The target is the thiosulfate sulfurtransferase GlpE: MSNWTHITADELLPNITEWNIVDIRDGNAFSQGHIPGAFHLTNDNVYDYIHKHDFTTPLVVVCYVGNSSRGAAEVLSNSGFENVYSLDGGMSFWRSAHPNIIEFQDD

The starting nanobody, numbered sequentially rather than by an antibody scheme: DVQLVESGGGVVQPGGSLRLSCVASGYTVSDMRNGWYRQAPGKEREKVAHIYSLGIALYADSAKGRFTISRDESKNTVYLQMNSLRPEDTAAYYCRARDSILGESYWGQGTLVTVSS

Computed backbone of the complex, before any changes:
């Protein structure tokens, strides 16, 4: 049984410097703005990501609006990550709640 | 008009410290994302540190534990405190402000830091 849970943008904010964040959106969406410190997780790099990261650090999965990140959170939880979250509202809501806390690829 | 003026660079021995200043005009430093970047000779410009509107600071791996970004709203100034400097930190250091809503970036002219024996 996977044990991921939901997290809101306001609950994530105080933890963005200490927790791991992965963004599963397409490359163009990631380049146009993502949560500071987020890693762009793709089918091509997910295996390496799992093997290079500490499973005990909380991991937040971000998508466009919070739907597909639930499936990805389940997969990552089953891969060994102990505290996996799906961001409610995805990047869409994050931009609304914290419009000044966004990183760009060309940063 | 937005302007950024860096100062505080210089020559220092390995293990030394420097504090860089970036005085901003034309905007309030708490209203934008501010950052420090550096470019060593023959290398691409790289991020050193960012400070966001709520005071959240993020650092490149090369800077963590040695450098601190901060700001002083009363002086409209962003700082980079650099400790335990190494020859590899030798570079021109640039202040940057970015409006996250409009996406516009503003750059200073740079200040040179040289770390050598």
């Amino acid at each position: 049984m996977s044990n991921w849970t939901h997290i809101t943008a306001d609950e994530l904010l105080p933890n963005i410097t200490e927790w791991n964040i992965v963004d599963i959106r397409d490359g163009n969406a990631f380049s146009q703005g993502h949560i500071p410190g987020a890693f762009h997780l793709t089918n091509d790099n997910v295996y390496d990501y799992i093997h290079k990261h500490d499973f005990t650090t909380p991991l937040v999965v971000v998508c466009y609006v919070g739907n597909s990140s639930r499936g990805a959170a389940e997969v990552l939880s089953n891969s060994g990550f102990e505290n996996v979250y799906s961001l409610d509202g995805g990047m869409s809501f994050w931009r609304s709640a914290h419009p000044n806390i966004i990183e760009f690829q060309d940063d | 008009d937005v302007q950024l003026v860096e100062s505080g660079g210089g020559v220092v021995q390995p293990g030394g410290s420097l504090r860089l200043s970036c005085v901003a005009s034309g905007y309030t430093v708490s209203d934008m994302r501010n950052g420090w970047y550096r470019q060593a000779p023959g290398k691409e410009r790289e991020k050193v540190a960012h400070i966001y509107s709520l005071g959240i600071a993020l650092y490149a791996d090369s800077a963590k534990g040695r450098f601190t970004i901060s700001r002083d709203e009363s002086k409209n100034t962003v700082y980079l405190q650099m400790n335990s400097l190494r020859p590899e930190d030798t570079a021109a250091y640039y202040c940057r402000a970015r409006d996250s809503i409009l996406g516009e970036s503003y750059w200073g002219q740079g200040t040179l830091v040289t770390v050598s024996s």

Every structure and outcome here comes from computational prediction, with nothing measured in a lab.

What does I56M/A57N do to the binder's CDR2 loop? It underperforms the starting design in silico. Binder Ile56 rests against target Leu13 and Ile16, while Ala57 grazes target Thr17. The variant cannot be placed reliably, perhaps because flexible methionine and polar asparagine fit this largely hydrophobic patch less well.

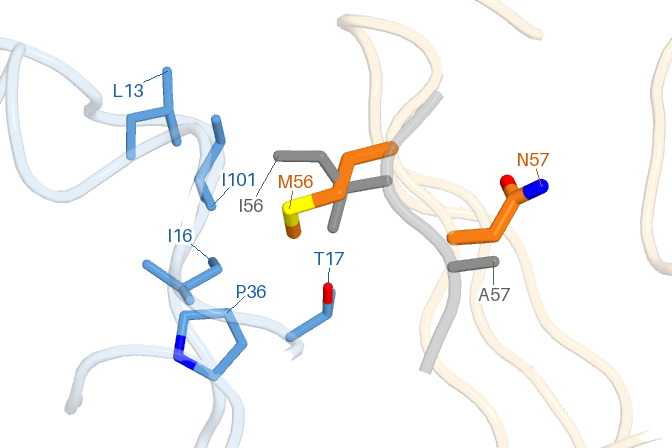
I56M/A57N near target Leu13, Ile16 and Thr17, with old side chains gray, new ones orange and target residues blue. Throughout, dashed lines are the polar contacts of just the one model drawn; the text follows the consensus of the predictions, so the two can differ.

How does M32I/Y52F fare? It is predicted to be deleterious. Binder Tyr52 touches target Pro36 and Ile101 and hydrogen-bonds to Glu103, a bond phenylalanine cannot make. Binder Met32 has no lasting contact but might support CDR1. Without a dependable pose, neither substitution can be singled out.

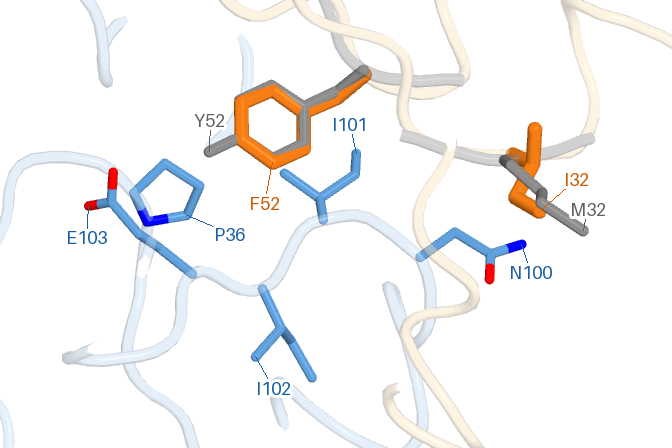
M32I/Y52F with target Pro36, Ile101 and Glu103.

What about trimming two isoleucines with I56V/I101V? The model rates this design less likely to bind, and its placement is uncertain. Valine may reach less well from position 56 to target Leu13 and Ile16, whereas binder Ile101 has only a glancing contact with target Asn100 to lose.

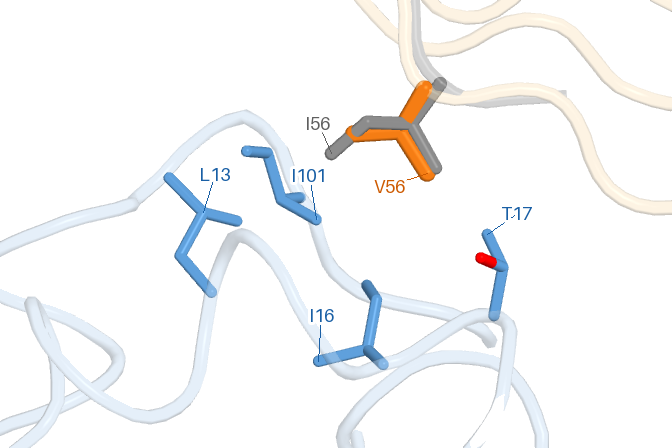
I56V beside target Leu13 and Ile16.

Does Y52E/S100V help or hurt? It underperforms by a wide margin in silico, yielding no trustworthy pose. Glutamate replaces the ring lying on target Pro36 and could repel target Glu103. Valine also removes the hydroxyl of binder Ser100, which sits against target Asn100.

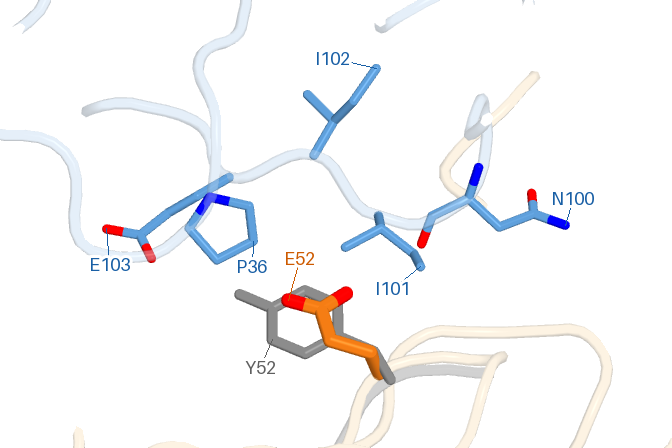
Y52E laid onto the earlier pose, near target Pro36 and Glu103.

What happens with R98L/I101L in CDR3? The predicted effect is deleterious. Binder Arg98 leans on target Phe104 and forms salt bridges with Asp106 and Asp107. Leucine cannot pair with those acids, a plausible cost, although the variant's pose is unresolved and binder position 101 changes too.

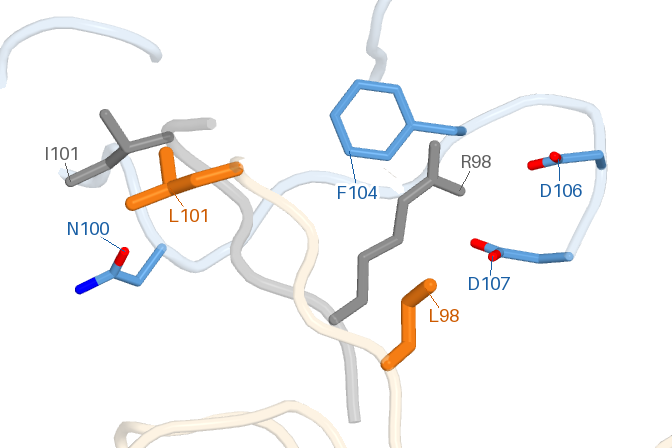
R98L/I101L with target Phe104, Asp106 and Asp107.

And R98D/S100A? By the model, it is far less likely to bind. Aspartate puts negative charge where arginine met the target's acidic tail, and alanine removes a hydroxyl beside target Asn100. Repulsion could explain the larger loss, but no reliable structure confirms it.

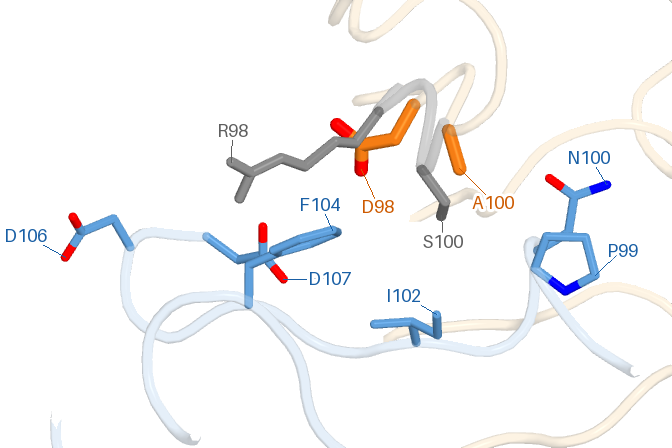
R98D/S100A near target Asn100, Asp106 and Asp107.

What comes of D99N/L102T, in the same loop? It outperforms the start in silico and becomes the incumbent. Neither position steadily touches the target before or after, so contacts do not explain the gain. Shedding a negative charge near an acidic partner is one possibility.

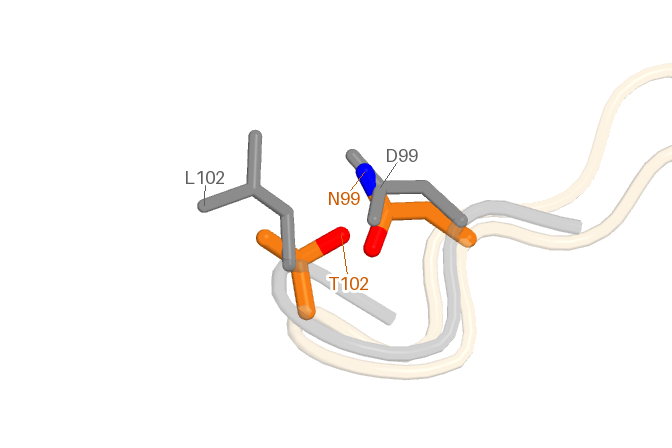
D99N/L102T, with no target residue close enough to draw.

How does D31G/L54V compare? It underperforms the incumbent in silico. Binder Asp31 brushes target Asn100 and binder Leu54 meets target Ile101, but neither smaller replacement holds a contact. Binder Ser100 also loses a hydrogen bond to the target backbone, and new ones from Arg33 and Arg96 apparently do not compensate.

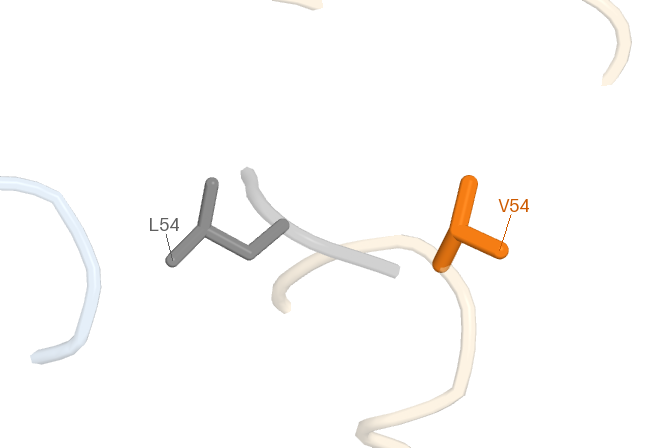
L54V, with the old binder laid onto the new pose and no target residue in range.

Where does R33Y/H50K lead? It is predicted to be beneficial and is carried forward. Previously, both binder positions engaged target Asp107. Now Tyr33 lies against target Glu103 and hydrogen-bonds to the Phe104 backbone, while Lys50 forms salt bridges with target Glu103 and Asp106. Binder Tyr37 gains a hydrogen bond to Asp106, though binder Lys47 gives up Glu103. Moving the positive charge seems to grip the tail better, but the credit belongs to the pair.

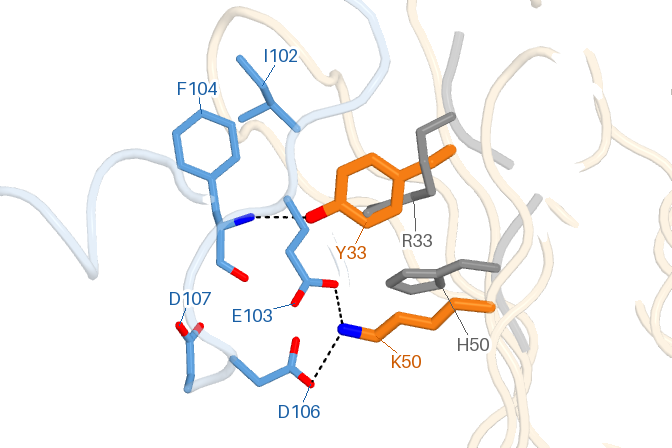
R33Y/H50K among target Glu103, Phe104, Asp106 and Asp107.

What follows from K50H/S53A? The prediction is strongly deleterious. Histidine, mostly uncharged, trades the lysine's salt bridges for contact with target Asp107, and binder Tyr33 and Tyr37 lose their hydrogen bonds. Ala53 keeps the serine's contact with target Asn100 and adds Ile101, so suspicion falls mainly on losing lysine.

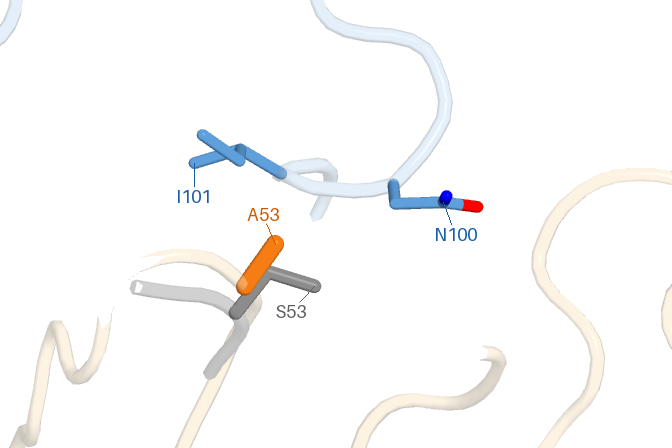
S53A beside target Asn100 and Ile101.

How do the aromatic rings of L58F/R96Y perform? The model finds binding less likely. Phe58 adds target Ile16 to the leucine's contacts with Thr17 and Pro36. However, Tyr96 merely skims target Asp107, where arginine had a salt bridge to Asp106, and binder Tyr37 loses its bond to Asp106 too. Those losses may outweigh the added packing.

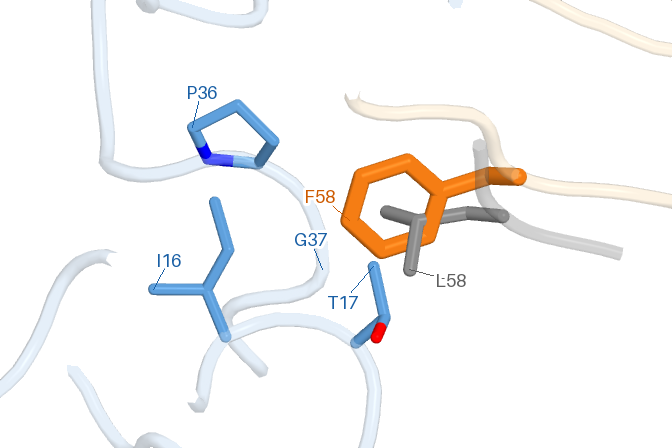
L58F with target Ile16, Thr17 and Pro36.

What if two earlier substitutions meet as Y52F/S53A? This design greatly outperforms the incumbent in silico and replaces it. Phe52 stays against target Pro36 and Glu103 without the tyrosine's hydrogen bond. Ala53 again adds target Ile101, and binder Leu54 reaches target Leu13, though Leu58 leaves target Thr17. Snugger hydrophobic packing may be responsible. Both substitutions appeared in losing trials, so a pair's outcome need not describe each member.

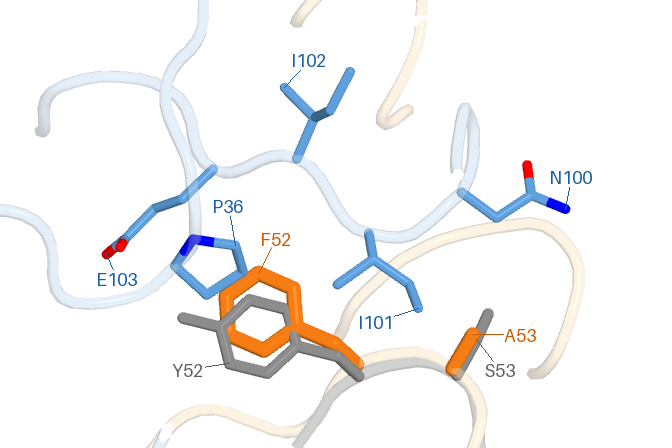
Y52F/S53A near target Pro36, Ile101 and Glu103.

What is the effect of F52H/T102L? It is predicted to be highly deleterious, leaving no credible pose. A more polar ring may sit poorly on target Pro36. The trial also replaces binder Thr102, which lightly touches target Phe104, undoing half of an earlier gain's pair.

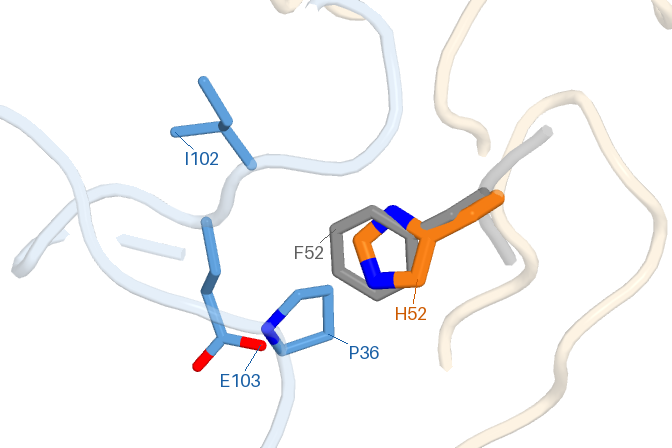
F52H beside target Pro36, Ile102 and Glu103.

How does Y33F/N99E turn out? It underperforms in silico. Without its hydroxyl, residue 33 loses the bond to the target's Phe104 backbone and meets Asp107 instead of Ile102 and Glu103. Binder Tyr37 and Lys50 both release target Asp106. Glu99 loses the asparagine's faint contact with Phe104 and restores negative charge, so either substitution could contribute.

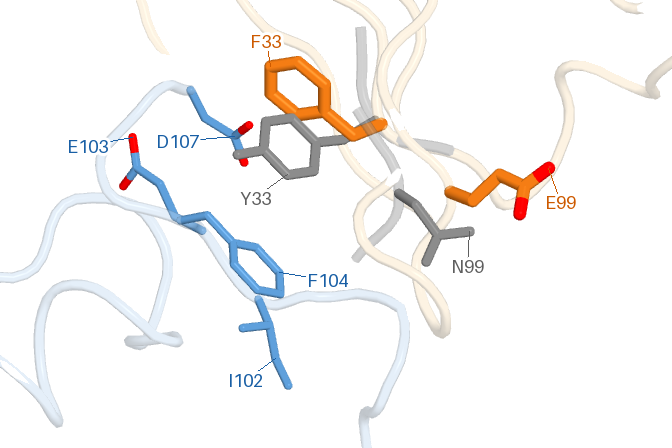
Y33F/N99E with target Glu103, Phe104 and Asp107.

And F52I/G103Y? Binding becomes much less likely, by the model, and the arrangement is uncertain. Branched isoleucine may not reproduce the flat ring's fit against target Pro36 and Glu103. Tyrosine could also crowd the spot where binder Gly103 just reaches target Phe104.

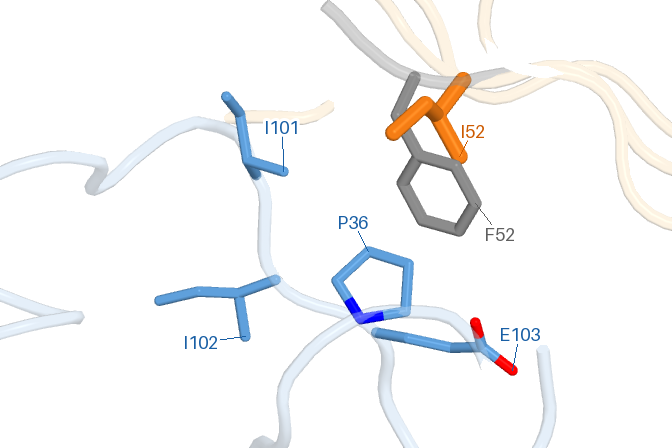
F52I near target Pro36, Ile101 and Glu103.

What does the added bulk of S100I/T102W bring? It is predicted to be deleterious. Ile100 still touches target Asn100 but lacks the hydroxyl that lets serine bond to the target's Ile102 backbone. Trp102, like threonine, only grazes target Phe104. Binder Ala53 and Leu54 also lose some packing, suggesting a disturbance beyond CDR3.

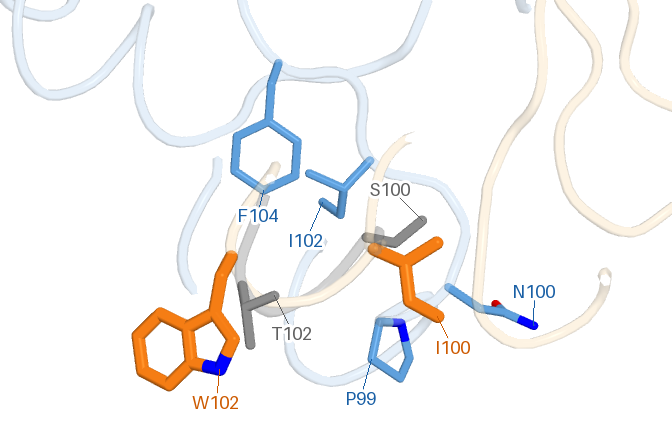
S100I/T102W with target Asn100, Ile102 and Phe104.

How does the polar pair A57D/S100N do? It underperforms heavily in silico. Asp57 keeps alanine's marginal contact with target Thr17 but adds negative charge. The new asparagine hydrogen-bonds to target Asn100 rather than the Ile102 backbone, while binder Tyr33 and Tyr37 lose their bonds to the tail. The new bond apparently cannot offset that rearrangement.

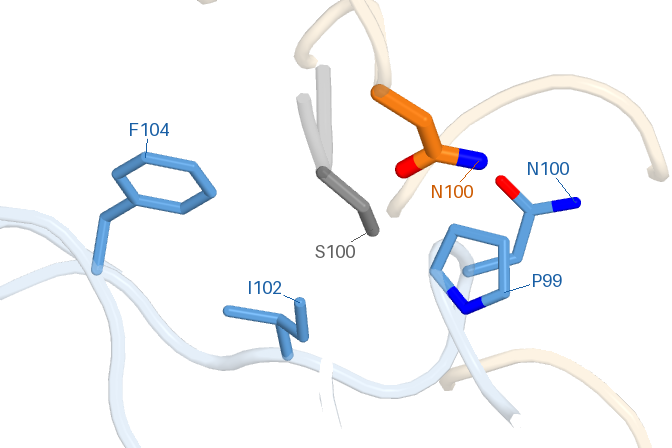
S100N beside target Asn100 and Ile102.

The best design overall carries R33Y/H50K/Y52F/S53A/D99N/L102T and far outperforms the start in silico, with a confidently predicted interface: DVQLVESGGGVVQPGGSLRLSCVASGYTVSDMYNGWYRQAPGKEREKVAKIFALGIALYADSAKGRFTISRDESKNTVYLQMNSLRPEDTAAYYCRARNSITGESYWGQGTLVTVSS

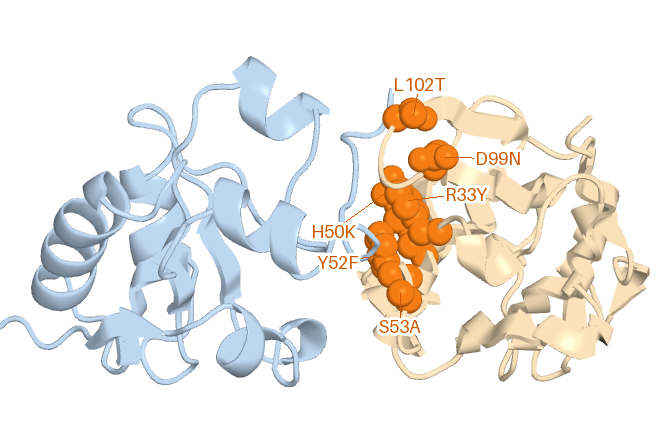
The final complex, with target pale blue, binder pale orange and side chains that differ from the start as orange spheres.

The predictions favor a binder that meets the target's acidic tail with positive charge: Lys50 for target Glu103 and Asp106, Arg96 for Asp106 and Asp107, and Arg98 for Asp106 and neighboring Phe104. They also favor well-placed hydroxyls, with binder Tyr33 and Ser100 bonding to the target backbone and Tyr37 to Asp106.

Alongside these, the model prefers a hydrophobic CDR2. Binder Phe52 supplies a flat, nonpolar ring for target Pro36, while small Ala53 and aliphatic Leu54, Ile56 and Leu58 cover the patch formed by target Leu13, Ile16, Pro36 and Ile101.

The predictions disfavor adding acidic residues, removing the positive charges at binder positions 50, 96 and 98, shortening 54 or 56, making 52 polar or branched, and replacing Ser100. Because every trial changes two residues, each of these single-position preferences remains an inference.